# Designing a minibinder against a Sutterella protein

The target is the beta-ketoacyl synthase-like N-terminal domain-containing protein from Sutterella.

Target sequence: MINCAQILAWSAWAPGLADRAAWLAALRTHGADFGLLSSEYAPLNAAEPKAPAVLVPPMLRRRLSPLGRAAAEAAAPLLAAAEDKNLPWVYASRWGDLQLAVDSLESVAAGGTVSPAAFSTSVHNAPPALLSIALGHTGNLTALAGGPFSLEAAFESAVGLLFEAPQVLLICADLKPPVQTNAAGVTHAVGLLLGRQHETADPNQWREVCAKGPCAALTTRPLSASETSDNRLDTLGGPSPALEVLAWLLGSDDRTFTHFDRHAAHIWAKTSRLEAETRHP

Starting binder: MYYEKDDVRIEAYRKDGKLIIEVEHNGKTLIIILYEDDLEFIPSDIDSISKIARLALLFLINNQ

Here is the predicted structure of the unmutated complex.
Amino acid sequence: MINCAQILAWSAWAPGLADRAAWLAALRTHGADFGLLSSEYAPLNAAEPKAPAVLVPPMLRRRLSPLGRAAAEAAAPLLAAAEDKNLPWVYASRWGDLQLAVDSLESVAAGGTVSPAAFSTSVHNAPPALLSIALGHTGNLTALAGGPFSLEAAFESAVGLLFEAPQVLLICADLKPPVQTNAAGVTHAVGLLLGRQHETADPNQWREVCAKGPCAALTTRPLSASETSDNRLDTLGGPSPALEVLAWLLGSDDRTFTHFDRHAAHIWAKTSRLEAETRHP
Amino acid sequence: MYYEKDDVRIEAYRKDGKLIIEVEHNGKTLIIILYEDDLEFIPSDIDSISKIARLALLFLINNQ
Repeated sequence: MINCAQILAWSAWAPGLADRAAWLAALRTHGADFGLLSSEYAPLNAAEPKAPAVLVPPMLRRRLSPLGRAAAEAAAPLLAAAEDKNLPWVYASRWGDLQLAVDSLESVAAGGTVSPAAFSTSVHNAPPALLSIALGHTGNLTALAGGPFSLEAAFESAVGLLFEAPQVLLICADLKPPVQTNAAGVTHAVGLLLGRQHETADPNQWREVCAKGPCAALTTRPLSASETSDNRLDTLGGPSPALEVLAWLLGSDDRTFTHFDRHAAHIWAKTSRLEAETRHP
Repeated sequence: MYYEKDDVRIEAYRKDGKLIIEVEHNGKTLIIILYEDDLEFIPSDIDSISKIARLALLFLINNQ
């Protein structure tokens, strides 16, 4: 089965890259090169002002974690474009608010105790649940973590929801990883407003239906024998896998993009770039 | 000792002045070593740390 959807709109937020124009300018400067989306790109590593989260009422805004505020920034333009603001949401995060968990472990190392409140706010579903409440959202909310392939898992879930709703909001967000993990990564949120792509009586013609606008499809398959022996597959995703997919969606002419895990290949396909002419030679 | 699921096993003990927490989940093992002023993860893979650190915290909450 092919997981396919129309991409009606996209959004992203990161420190120093607050809106669509900023992201497109960064892609023109650096291309779809992974270096744009790595820890070496200074705006993504800058000491940040917090995401403003102006969509959220001021009283509730203070309760949002940095991750929730980033998610709000990605959600805002997509909710403005959505036909029904109570559309289903799919939210994903690779490691959530891991800093809170690490801070709690450090407290134990220093002879303290673990705060149940800090633990409760570190779970993956806390940011989207509070955001949903703050915005008065009454629709379906799915929160998940798929490790380095959280965006792919979210996309598969969203395609399933498109059988029941005409549009789905997809948000994938993560904070810069704790220094104690020795991992690379940047604070970011990526958003997609997904639409139904089956508008004919013949579901086998999805590509012709998707010709109405940019579409993406995701296929997951077992690794081949040569892929199983490839030592690059011991490296799970890049530091910010969702940003790799977004950069490919926005800026690459390549019709496919593949993420590998230890057991599978996750193959993206698209009908066209989301943004024509993102490069200026 | 607290278990969330049958496929989770957690053991904590002290050795050489350190608190060692071993977490086994779905065939993967993460070791957290707590010093007075530091901590270490083995392996240091962030996805393993993310998954298992919260299990270790829940175990500590239930045993403190």

Every structure here is computed, so each effect on binding is a prediction, not a measurement.

## L19Y, D47W and S50I

We begin with L19Y on the binder's third strand and D47W and S50I on its helix, and predicted binding is greatly reduced. Originally, L19 grazes target V108, D47 forms a salt bridge with target R94, and S50 rests against target W95. The variant has no reliable pose, but losing the charge pair and adding bulk are plausible causes.

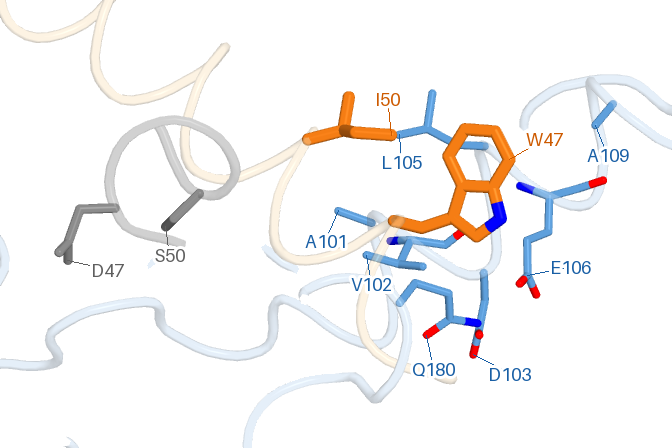
D47W and S50I, overlaid on the earlier pose near target V102, L105 and E106, with old side chains gray, new ones orange and target residues blue. In every panel, a dashed line is a polar contact in that particular model; the text counts only contacts that most of the models share.

## I46Y and Q64S

I46Y in the helix and Q64S at the binder's tail are strongly disfavored by the calculation. I46 nestles among target W95, L98, P177, T181 and A183, while Q64 hydrogen-bonds to the backbone of target V114. Tyrosine may be too large and serine too short, though this variant cannot be placed with confidence.

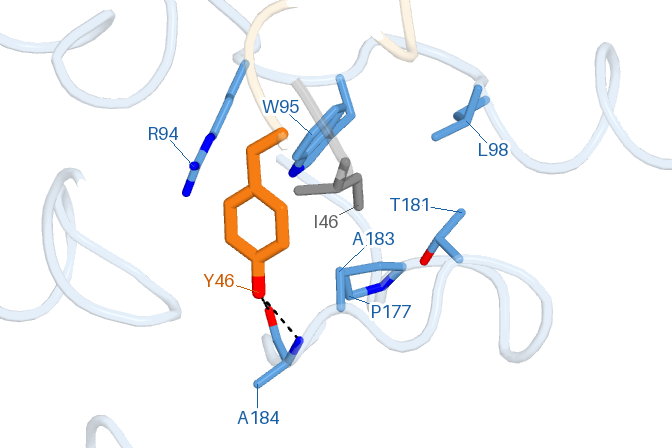
I46Y among target W95, L98, P177, T181 and A183.

## I32L, A53L and L60P

With I32L on strand four and A53L and L60P in the helix, the binder is predicted to bind far more weakly. I32 and A53 only brush target L105, whereas L60 leans on target V108. No dependable pose emerges. Proline, which lacks the backbone hydrogen-bond donor a helix uses, is a natural suspect.

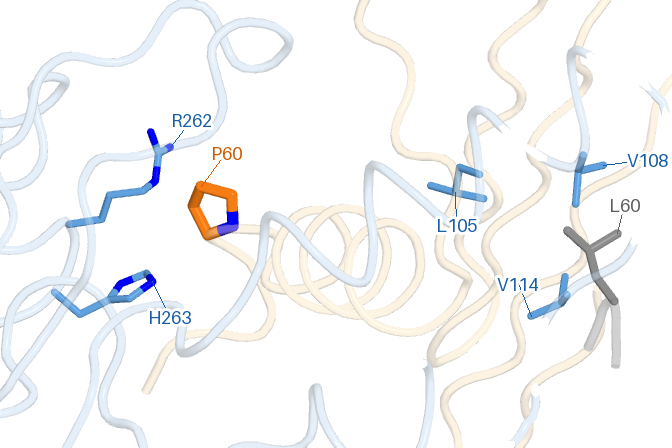
L60P, overlaid on the earlier pose near target L105, V108 and V114.

## F41R and I46T

Pairing F41R on strand five with I46T is computed to be highly unfavorable. F41 normally meets target L105, and I46 fills the patch around target W95 and L98. The new placement is uncertain, but charged or polar groups probably suit these greasy surfaces poorly.

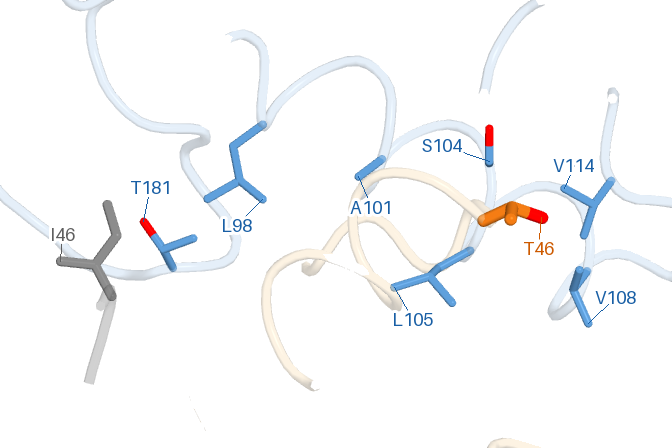
I46T, overlaid on the earlier pose with target L98, A101, L105 and T181.

## I46P, R54Y and L58D

Predicted binding is reduced by the helix mutations I46P, R54Y and L58D. Proline loses isoleucine's contacts with target L98 and P177. Y54 keeps arginine's hydrogen bond to the backbone of target S122 but drops the one to W95. D58 still touches target F119, putting a charge where leucine offered hydrocarbon. Any of these could contribute, and the starting design remains the running best.

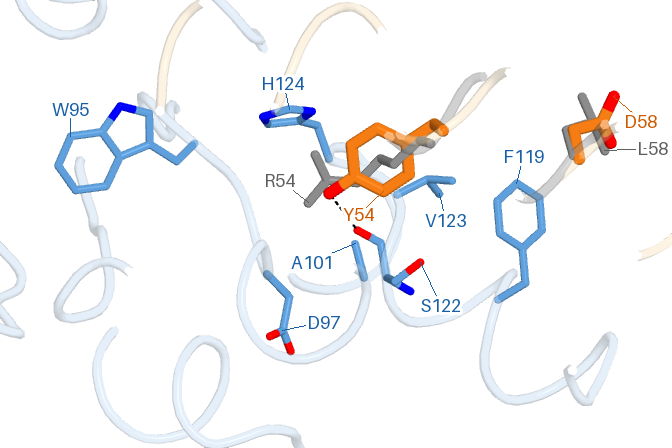
R54Y and L58D beside target W95, A101, F119 and S122.

## L39A, S50A and I61Y

Predicted binding is improved by L39A on strand five with S50A and I61Y in the helix. Binder position 39 trades target L105 and E106 for Q180, and A50 touches target L98 as well as W95. Y61 covers target V114, P116 and F119 as isoleucine does, perhaps more fully with its broad ring. Binder R14 also gains hydrogen bonds to the target backbone. We cannot separate these effects, and all three mutations enter the running best.

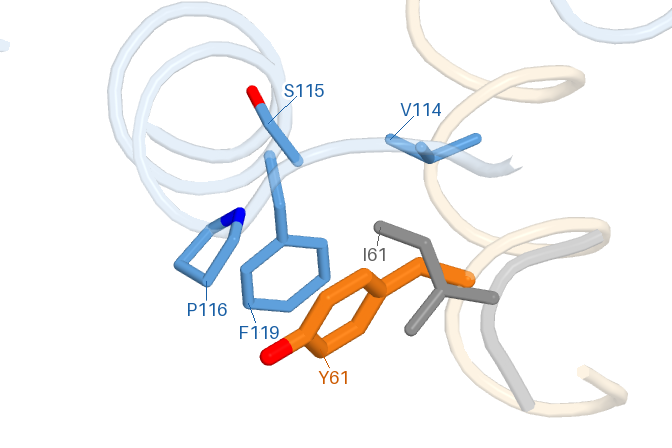
I61Y against target V114, S115, P116 and F119.

## L34F, R54Q and L55Y

L34F on strand four, with R54Q and L55Y in the helix, is favored by the calculation. Binder position 34 shifts from target L105 and A109 to V102 and E106. Q54 only skims the surface here, giving up arginine's hydrogen bonds to target W95 and N125, and position 55 makes no lasting contact either way. Binder R14 loses its new hydrogen bonds, while binder A12 reaches target A109. Better packing may outweigh the lost bonds. All three mutations carry forward.

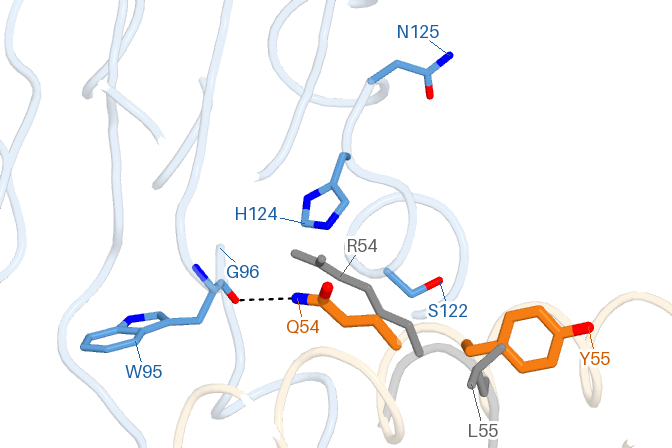
R54Q and L55Y with target W95, S122, H124 and N125.

## S44D and F59K

Adding S44D in a loop and F59K in the helix gives a variant predicted to bind more tightly. D44 just grazes target N182, where serine has no steady partner, and position 59 stays out of the interface. Binder Y61 picks up target S115, but the contacts do not clearly explain the gain. This becomes the running best.

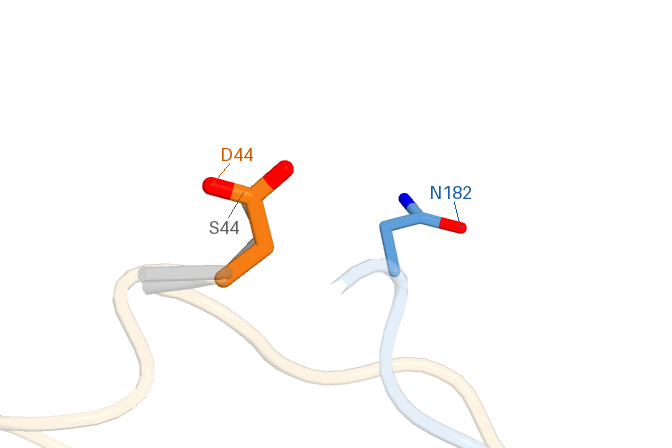
S44D beside target N182.

## I21A, D44P and Y61E

The calculation strongly disfavors I21A on strand three combined with D44P and Y61E. Alanine surrenders isoleucine's packing against target L105 and A109, and P44 remains peripheral. E61 retains target F119 but loses V114, S115 and P116. Stripping nonpolar contact from two separate patches is the likely cost.

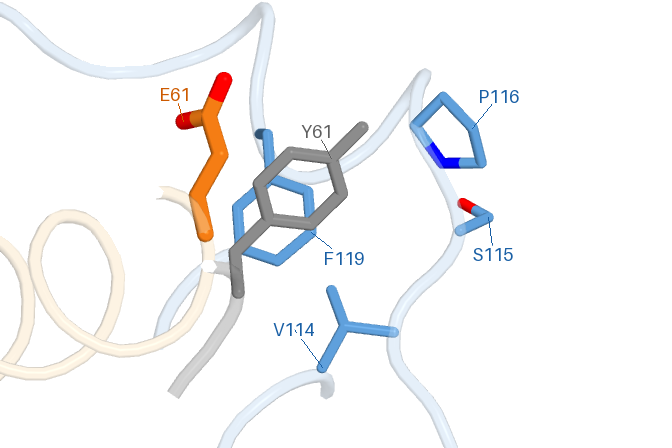
Y61E with target V114, S115, P116 and F119.

## L19Y and D38G

L19Y returns, now with D38G on strand five, and the pair is computed to be unfavorable. Tyrosine touches target A109 and A110 just as leucine does, and position 38 stays at the fringe of target Q180. Binder I21, however, loses target L105 and A109. The larger ring may displace its neighbor, or glycine may loosen the strand.

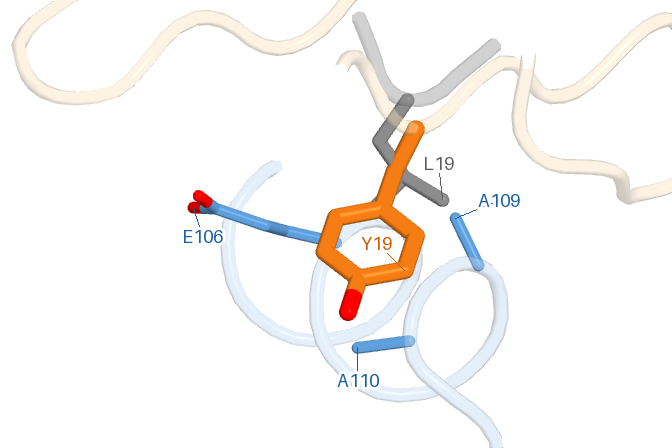
L19Y near target E106, A109 and A110.

## M1R and F34I

With M1R on the first strand and F34I, predicted binding is sharply reduced. Position 1 hardly reaches the target in either form. F34 spans target V102, L105 and E106 in the running best, whereas isoleucine keeps only E106. Binder A12, L19 and I21 also lose contacts, suggesting that the ring helps seat the whole sheet.

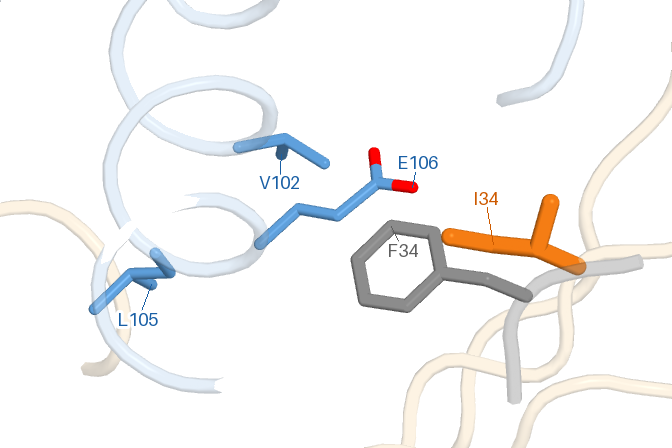
F34I against target V102, L105 and E106.

## L57H and Y61M

The helix mutations L57H and Y61M are heavily disfavored by the calculation. Histidine gains a hydrogen bond to target S104 but forfeits leucine's contacts with target L105 and V114. Methionine keeps target V114 and F119 while losing S115 and P116, and binder Q64 loses its bond to the target backbone. One new polar contact apparently cannot repay these losses.

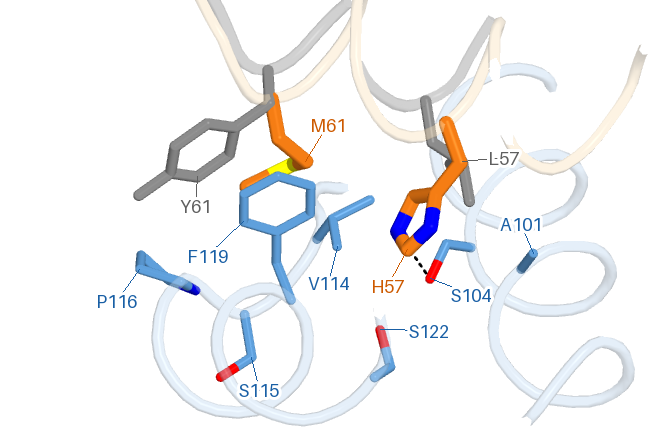
L57H and Y61M with target S104, V114, P116 and F119.

## F41A, D44Y and N62I

A variant carrying F41A, D44Y and, late in the helix, N62I is predicted to bind much more weakly. In the running best, F41 bridges target V102, Q180 and T181, while D44 and N62 make only glancing contact. Removing that ring seems the likeliest cause, although there is no trustworthy pose to inspect.

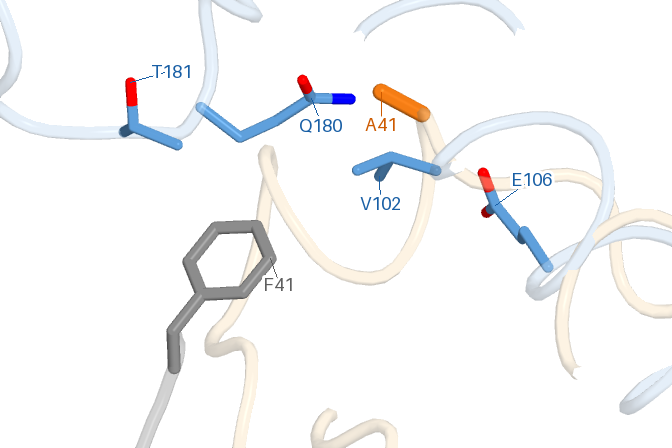
F41A, overlaid on the earlier pose near target V102, Q180 and T181.

## D44K, A50W and A53L

Together, D44K, A50W and A53L are computed to be very unfavorable. Yet each gains contacts: K44 forms a backbone hydrogen bond with target N182, W50 extends beyond target W95 and L98 to G96, D97 and H124, and L53 meets target A101. Meanwhile, binder L19 loses target A109 and A110, and binder F34 loses target L105. Bulk beneath the helix may lever the sheet away.

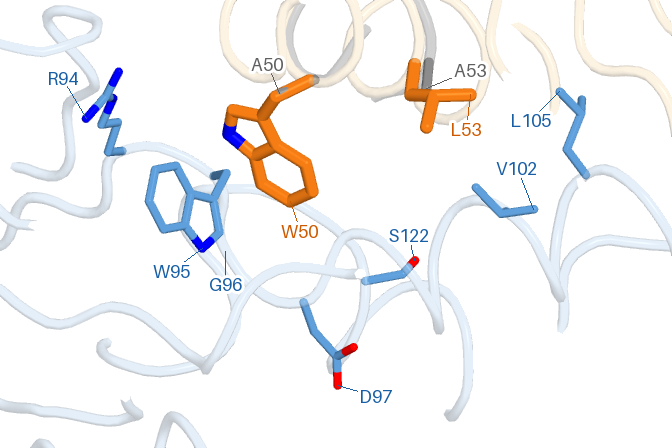
A50W and A53L near target W95, G96, D97 and L105.

## L34F, L39A, S44D, S50A, R54Q, L55Y, F59K and I61Y together

The best design overall carries these eight mutations and is predicted to bind far more tightly than the start, with a confidently modeled interface.

Final binder: MYYEKDDVRIEAYRKDGKLIIEVEHNGKTLIIIFYEDDAEFIPDDIDSIAKIAQYALLKLYNNQ

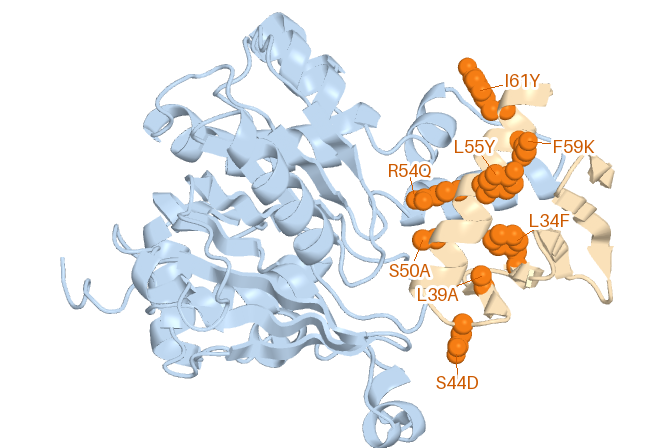
The final complex, with the target pale blue, the binder pale orange and the mutated side chains as orange spheres.

## What this target wants

Along the binder's helix, the predictions favor aliphatic side chains: I46 against target W95, L98 and P177, L57 against target L105 and V114, L58 against target F119, and L60 against target V108. They favor a small residue at binder position 50 and tyrosine at 61, over target V114, P116 and F119.

On the binder's sheet, they favor the aromatic F34 and F41 around target V102, with the aliphatic L19 and I21 around target A109. Polar contacts complete the final model: binder D47 pairs with target R94, Q54 now hydrogen-bonds to the target backbone at W95 and T121, and Q64 does so at target V114.

Because every variant combines mutations, these preferences remain inferences. With that caution, the predictions argue against proline in the helix, bulk at binder positions 50 and 53, and smaller or more polar replacements for the main hydrophobic anchors. They favor keeping helix and sheet seated together over adding contacts at one spot.